Client: The target is RNase P protein component 4: MREAREAVRFLVQEVYKDPQSGLSELQARLARRMAQKFRLKMPYELRILFCKRCKAYSPPIFGKTIRIRKGRIIFTCLRCGKKYRLFYKDVNRSSADRPSSP

The starting nanobody, numbered sequentially along its chain, is: QVQLVESGGGLAKPGGSLRLSCVATGTLSTIFRMGWYRQAPGKDRELVAEIFIGGVTNYADSVKGRFTISRDDAKNAVYLQMSDLKSEDTAVYYCNILDIIDDDGEPHAILYWGQGTRVTVSS

A model of the two together, with the target as the first chain:
């Protein structure tokens, strides 16, 4: 369990060093298979490497566009157009022009 | 508790150079994006440069060819090399870091902001 979780984390880190390479796609697919085999909760940074709709390897930037809107990140798959949203919040923002909302 | 510490600002002459640094204290999970914004007096905050996980960069048109963003994930740091400085570059520069945290399958994101470092370009 611990060794499998560490191996998945390592593979995902390697993918993000160069997401376009053919090796990185193989490493991402291996990480997914290991998480499934060992019934690990799949981290978001691994899940977002794939499109749930068209099943493509679709890493951020290289396989999905990224848009940052107020309060959310929008990923759009470049192959099929499926959109994925992740909410975020700001922390430590202190500026005279800061919006009045969080 | 994560805090961003900016440094490297100051006074420069036109045509000069400065290197801004931003280092996060504390523990981050997955740094998805790092960026530099600036705010000149009386203006809205604007994006200057950003660098995403995987190394892809984006620049405001006004700084392309003059500024270079880079990141060092081992140090949780982002840098802005500023060259050929102009009076229009005078502003307070803020770094930010987008961290994605996955608590046992419950992902969320936090956008951390620095307190700002002043850059003044004047003859």
């Amino acid at each position: 369990m611990r060794e499998a979780r560490e191996a998945v984390r390592f593979l995902v880190q390697e993918v993000y060093k160069d997401p376009q390479s053919g090796l990185s796609e193989l490493q991402a697919r291996l990480a997914r298979r290991m998480a499934q085999k060992f019934r690990l909760k799949m981290p978001y940074e691994l899940r977002i490497l794939f499109c749930k709709r068209c099943k493509a390897y679709s890493p951020p930037i290289f396989g999905k566009t990224i848009r940052i809107r107020k309060g959310r990140i929008i990923f759009t798959c470049l192959r099929c157009g499926k959109k994925y949203r992740l909410f975020y919040k700001d922390v430590n923002r202190s500026s005279a022009d800061r919006p009045s909302s969080p | 508790q994560v805090q961003l510490v900016e440094s490297g600002g100051g006074l420069a002459k036109p045509g000069g150079s400065l290197r801004l640094s931003c280092v996060a204290t504390g523990t981050l999970s997955t740094i998805f994006r790092m960026g530099w914004y600036r705010q000149a007096p009386g203006k809205d905050r604007e994006l200057v440069a950003e660098i995403f996980i995987g190394g892809v960069t984006n620049y405001a048109d006004s700084v392309k060819g003059r500024f270079t963003i880079s990141r060092d994930d081992a140090k949780n740091a982002v840098y802005l090399q500023m060259s050929d400085l102009k009076s229009e570059d005078t502003a307070v520069y803020y770094c930010n870091i987008l961290d994605i945290i996955d608590d046992d399958g419950e992902p969320h994101a936090i956008l951390y902001w620095g307190q700002g470092t002043r850059v003044t370009v004047s003859s």

Consultant: Structures and outcomes here are all computed: a prediction, not an assay, decides each verdict.

Client: For the first step, is the binder with R33S/L111Q weaker or stronger?

Consultant: Predicted weaker. In the starting design, our reference, binder Arg33 rests against target Ile68, and binder Leu111 against target Tyr88 and Asp90. The variant cannot be placed reliably, so lost packing is only a possible cause.

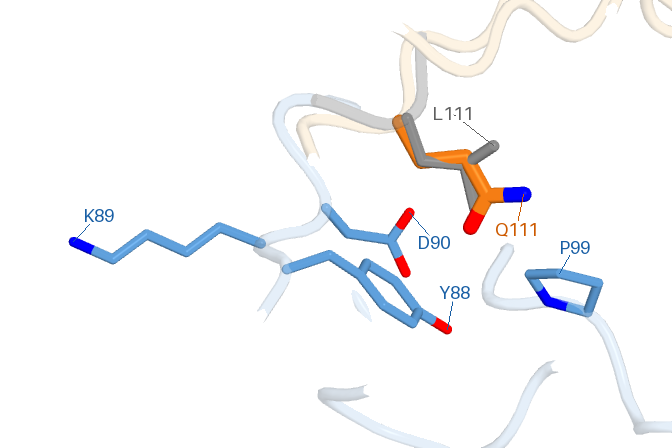
L111Q near target Tyr88, Lys89 and Asp90, with the old side chain gray, the new one orange and target residues blue. Dashes in these pictures mark polar contacts in a single prediction; the discussion ignores those that don't recur across predictions.

Client: Does F32Y/F52Y give better affinity than the reference has?

Consultant: No, about equal predicted affinity, so the reference stays. In CDR1, position 32 trades target Pro60 and Phe75 for Tyr16, Glu45, Ile48 and Ile66. In CDR2, Tyr52 keeps target Ile61 and Ile66 and adds Pro60. Both replacements preserve an aromatic ring, which may explain the tolerance.

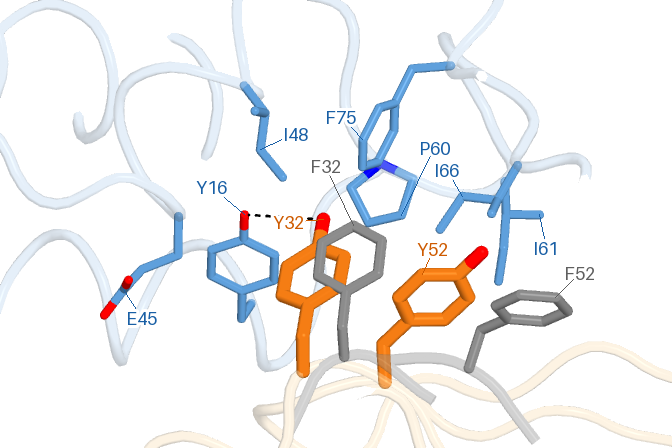
F32Y/F52Y among target Tyr16, Glu45, Pro60, Ile61 and Ile66.

Client: Any binding benefit from G105Y?

Consultant: No predicted benefit, no harm, and it is not kept. Gly105 in CDR3 only grazes target Lys41 and Arg47, and tyrosine finds no lasting partner, so its bulk apparently goes unused.

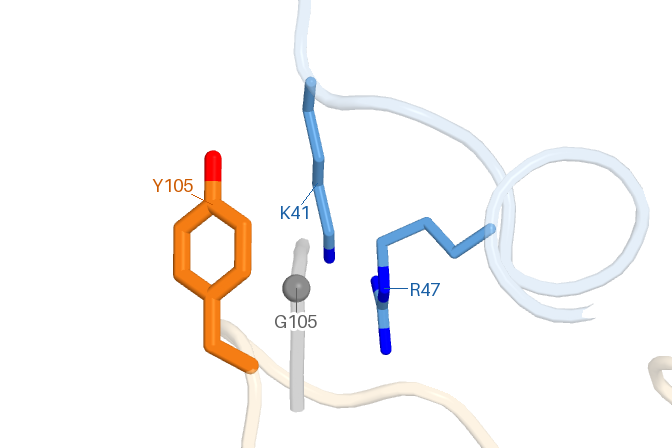
G105Y with target Lys41 and Arg47.

Client: Does the V56N variant retain less affinity than the reference?

Consultant: No, it is predicted to hold more, and becomes the reference. Val56 in CDR2 touches target Ile61 and Phe62, while the polar asparagine keeps only Ile61. Binder Leu98 gains target Tyr88, but binder Arg33 loses its packing, and Asp102 and Trp113 lose hydrogen bonds. These contacts don't readily explain the gain.

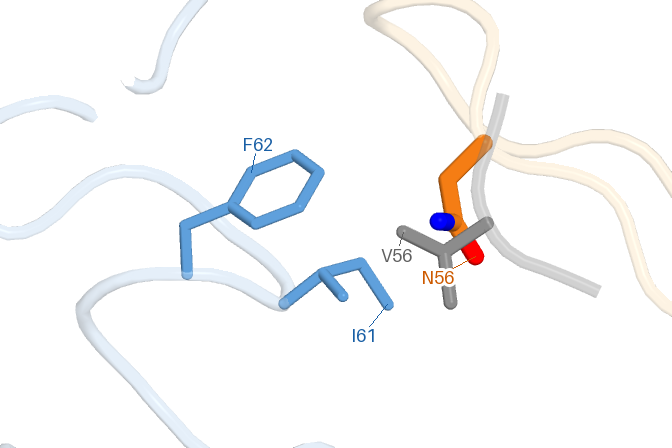
V56N beside target Ile61 and Phe62.

Client: How should F52Y/I110M rank against the reference?

Consultant: Above it in predicted binding, so both replacements join Asn56 in the reference. Binder Tyr52 keeps target Ile61 and Ile66. In CDR3, the longer, flexible Met110 reaches target Lys89 as well as Val91. Binder Arg33 regains target Ile68, and framework Trp113 again hydrogen-bonds to target Asp90. Either replacement could be responsible.

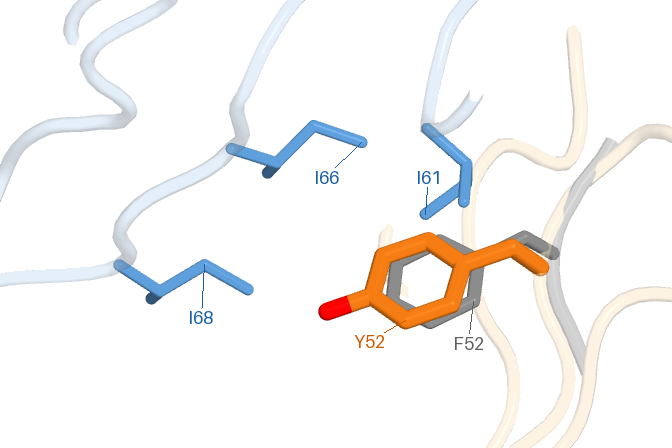
F52Y beside target Ile61, Ile66 and Ile68.

Client: Pick the word for binding with I100Y/D102Y: stronger or weaker?

Consultant: Much weaker, as modelled. In the reference CDR3, Ile100 lies against target Tyr44 and Leu86, and binder Asp102 forms a salt bridge with target Arg47. The tyrosines remove that negative charge and may crowd the loop, though no dependable arrangement emerges to confirm it.

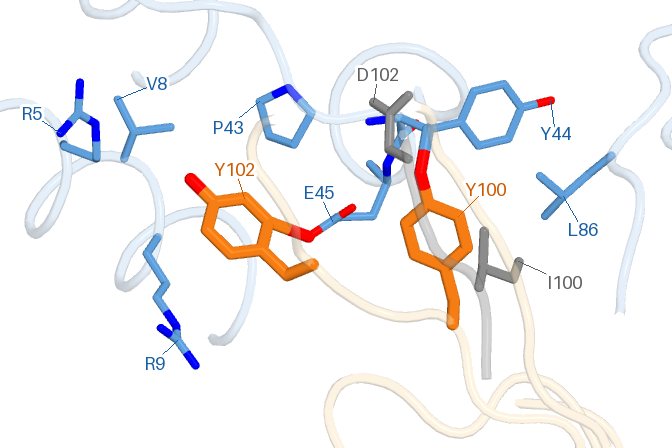
I100Y/D102Y with target Tyr44, Glu45 and Leu86.

Client: Weaker or stronger with M110T/L111I?

Consultant: Predicted far weaker. Binder Thr110 keeps methionine's partners. Binder Ile111 keeps the backbone hydrogen bonds to target Lys89 and Val91 and the contact with Tyr88, but loses Asp90. CDR1 also loses contacts with target Glu45, Ile66 and Ile68. Neighboring side chains that branch close to the backbone may fit this pose poorly.

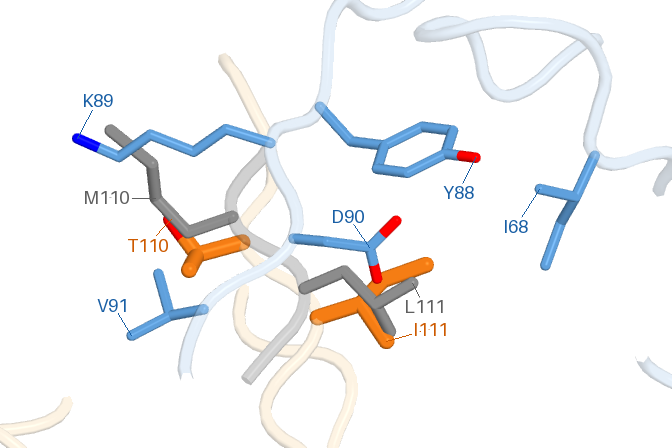
M110T/L111I along target Tyr88, Lys89, Asp90 and Val91.

Client: Does N56V/G105D improve on the reference's affinity?

Consultant: No, predicted affinity is much poorer. Binder Val56 recovers target Phe62, while binder Asp105 merely brushes target Lys41, where glycine brushed Arg47. The new charge forms no salt bridge, but hydrogen bonds appear elsewhere, so the contacts leave the drop unexplained.

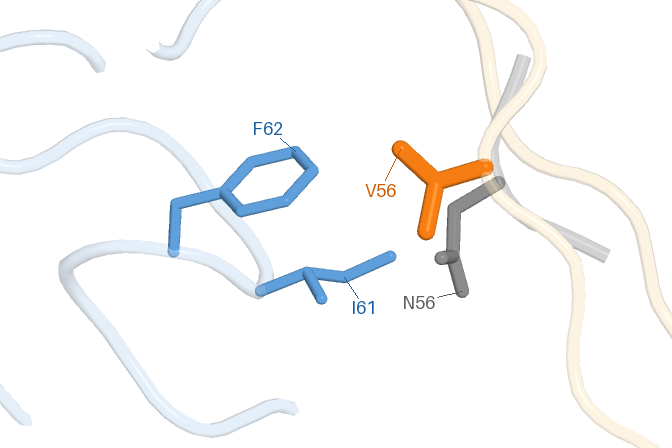
N56V with target Ile61 and Phe62.

Client: Any benefit from N56V alone?

Consultant: None, it's a predicted liability. Valine again adds target Phe62 to Ile61, so more hydrophobic contact is not automatically better. The loss is smaller than in the previous step, suggesting that G105D carries its own cost there.

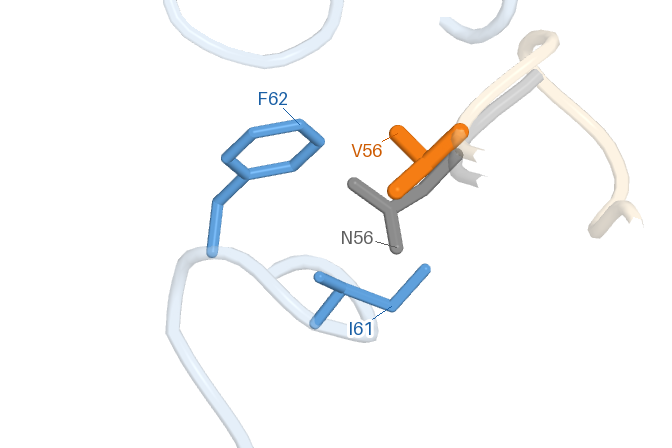
N56V next to target Ile61 and Phe62.

Client: Does Y52F/A109G retain less affinity than the reference?

Consultant: Yes, far less is predicted. Binder Phe52 keeps tyrosine's partners. Gly109 in CDR3 keeps the backbone hydrogen bonds to target Phe87 and Lys89 but loses alanine's contact with Tyr88, as does binder Leu98. Removing the methyl group may loosen this patch, although the missing hydroxyl at 52 could also matter.

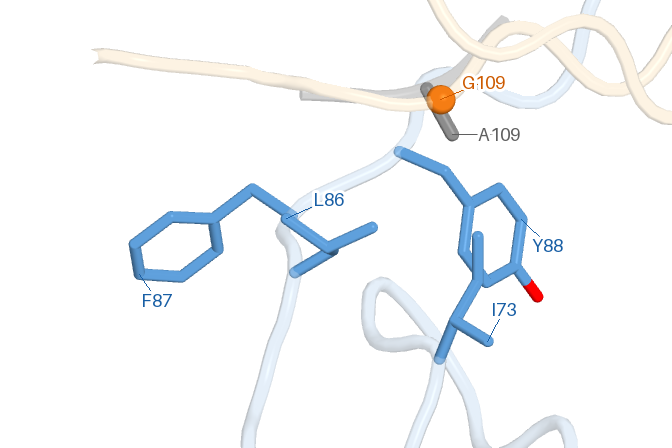
A109G near target Ile73, Leu86, Phe87 and Tyr88.

Client: Where does L98R/D102T rank against the reference?

Consultant: Far below it in predicted binding. Leu98 in CDR3 sits against target Ile73 and Tyr88, a hydrophobic patch that probably suits a charged arginine poorly. Binder Thr102 also cannot reproduce the salt bridge to target Arg47. The variant's placement is uncertain, so both reasons are inferences.

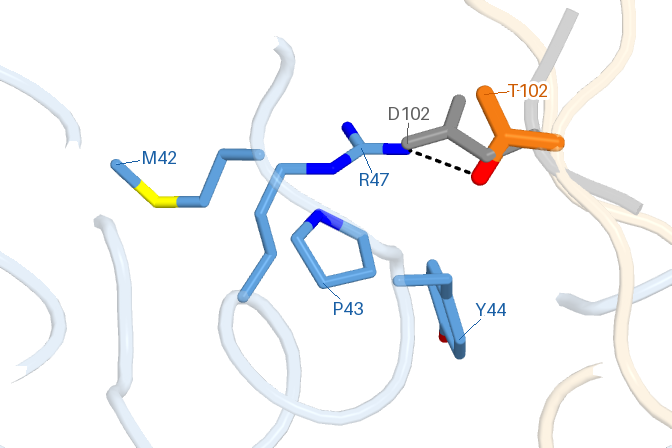
D102T near target Tyr44 and Arg47.

Client: Which word fits binding with G54P/D104E: stronger or weaker?

Consultant: Weaker, by a wide predicted margin. Before and after, binder position 54 only skims target Tyr16, and binder position 104 target Lys41. Such faint contacts explain little; proline may restrict a CDR2 backbone shape that glycine allows.

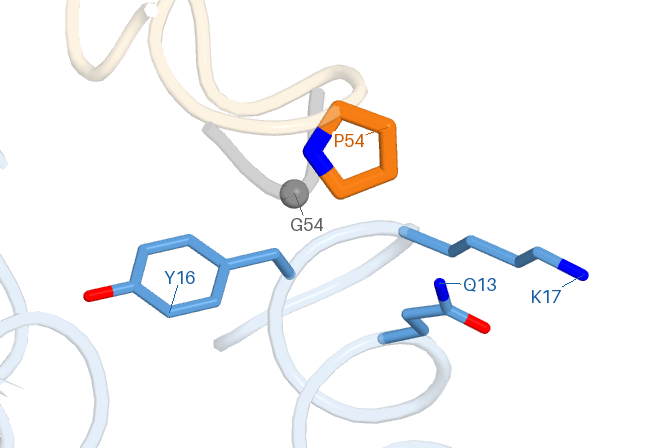
G54P near target Gln13, Tyr16 and Lys17, with the old binder laid onto the new pose.

Client: Is the binder with T30N weaker or stronger?

Consultant: Much weaker in the prediction. Thr30 in CDR1 both hydrogen-bonds to target Glu45 and nestles against it; asparagine keeps only the bond. Binder Phe32 and Leu98 also lose target Ile66 and Tyr88, respectively. Threonine's compact, branched shape seems to help seat this pose.

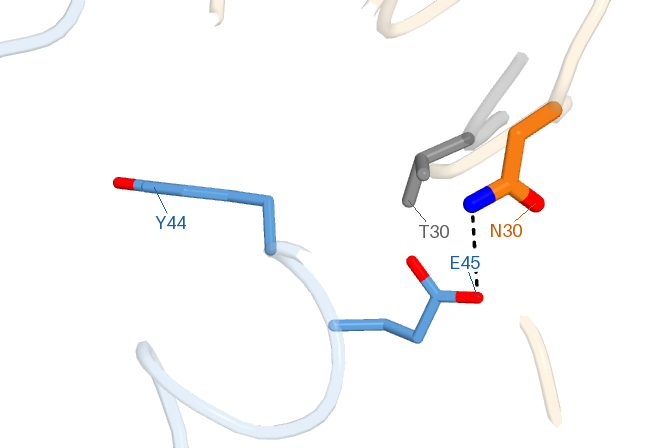
T30N beside target Tyr44 and Glu45.

Client: Does F32M/R33F give better affinity than the reference has?

Consultant: No, far poorer computed affinity. Binder Phe32 spans target Pro60, Ile66 and Phe75, whereas methionine reaches only Pro60. Binder Phe33 keeps target Ile68, but binder Thr30 lets go of target Glu45. Losing the broad ring at 32 is a plausible cause, though not an isolated one.

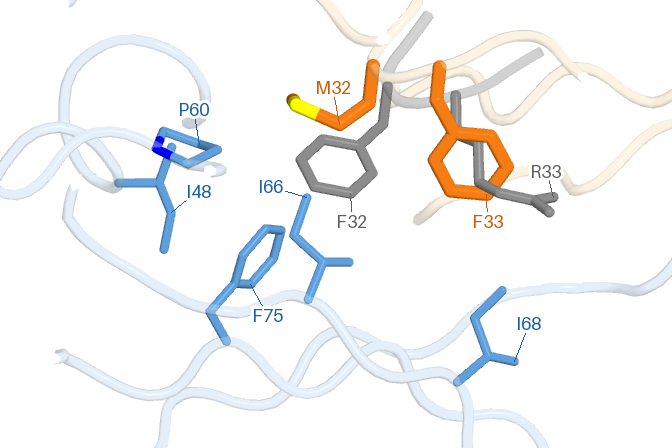
F32M/R33F among target Pro60, Ile66, Ile68 and Phe75.

Client: Any binding benefit from G54N/L111M?

Consultant: None, it's modelled as a liability. Binder Asn54 meets target Tyr16 and Pro19 more closely than glycine does, and binder Met111 keeps leucine's contacts. Binder Asp102 gains a salt bridge to target Lys41, while binder Leu98 loses target Tyr88. This mixed picture offers no clear cause.

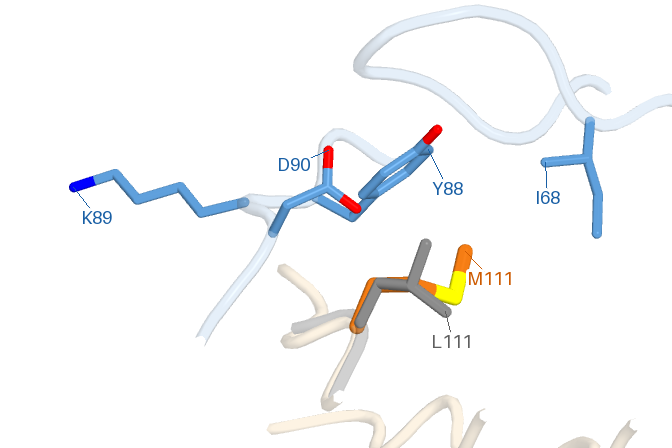
L111M near target Ile68, Tyr88, Lys89 and Asp90.

Client: Does Y52F/P107H retain less affinity than the reference?

Consultant: Yes, it is expected to retain much less. Binder Phe52 still touches target Ile61 and Ile66. Pro107 in CDR3 lies against target Tyr44 and Leu86; histidine keeps only Tyr44, while binder Ala109 picks up target Leu86. Proline's rigidity may support the loop, but Y52F could share the blame.

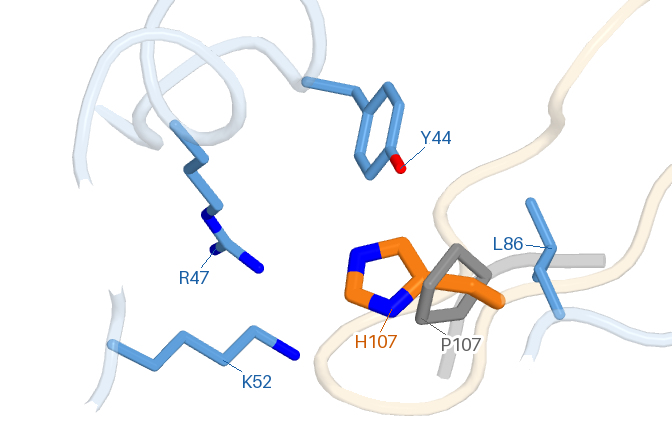
P107H near target Tyr44, Arg47 and Leu86.

Client: How should A109L/L111I rank against the reference?

Consultant: Far above it in predicted binding, making it the new reference. The binder shifts, and both positions give up their backbone hydrogen bonds. Binder Leu109 now meets target Tyr44 and Ile73, while binder Ile111 meets target Ile68, Ile73 and Tyr88. In CDR1, Thr30 leaves target Glu45, and binder Phe32 swaps target Pro60 for Tyr16. Better hydrophobic burial may outweigh the lost bonds. Since L111I fares badly alongside M110T, isoleucine alone cannot take the credit.

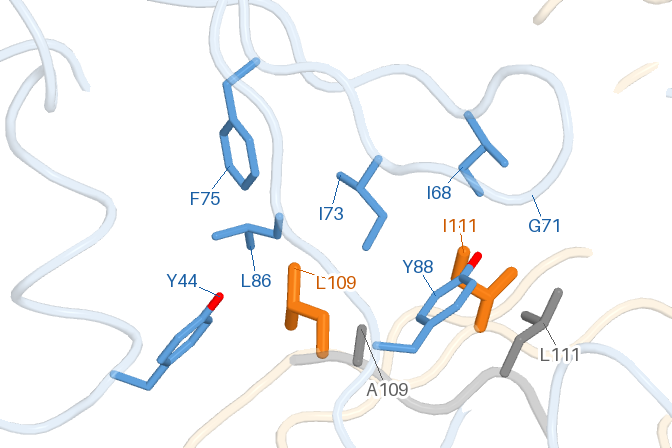
A109L/L111I among target Tyr44, Ile68, Ile73 and Tyr88.

Client: Which design is best overall?

Consultant: The one carrying F52Y/V56N/A109L/I110M/L111I, predicted to bind far better than the start: QVQLVESGGGLAKPGGSLRLSCVATGTLSTIFRMGWYRQAPGKDRELVAEIYIGGNTNYADSVKGRFTISRDDAKNAVYLQMSDLKSEDTAVYYCNILDIIDDDGEPHLMIYWGQGTRVTVSS

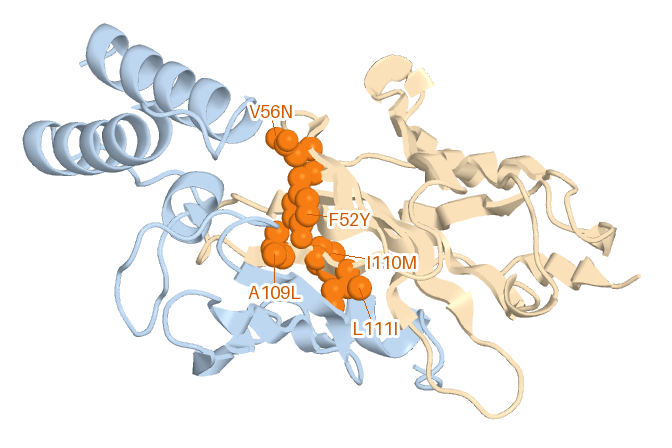
The final complex, with the target pale blue, the binder pale orange and side chains that differ from the start as orange spheres.

Client: What does this target want from a binder?

Consultant: The predictions favor branched hydrophobic side chains at binder 109 and 111 together, covering target Tyr44, Ile68, Ile73 and Tyr88. They also favor aromatic rings at binder 32 and 52, around target Ile66, and asparagine over valine at 56. In the final pose, that asparagine hydrogen-bonds to the backbone of target Tyr16 and Lys17. Binder Ile100 and Pro107 rest on target Tyr44, while the acidic binder residues Glu50 and Asp102 pair with target Arg67 and Lys41, respectively.

The predictions argue against asparagine at binder 30, at least in the earlier pose. More tentatively, because these replacements come in pairs, they discourage losing the ring at 32, proline at 54, arginine at 98, tyrosines at 100 and 102, aspartate at 105, histidine at 107 and glycine at 109. Overall, they seem to favor a close fit to the target's hydrophobic patches over simply adding contacts.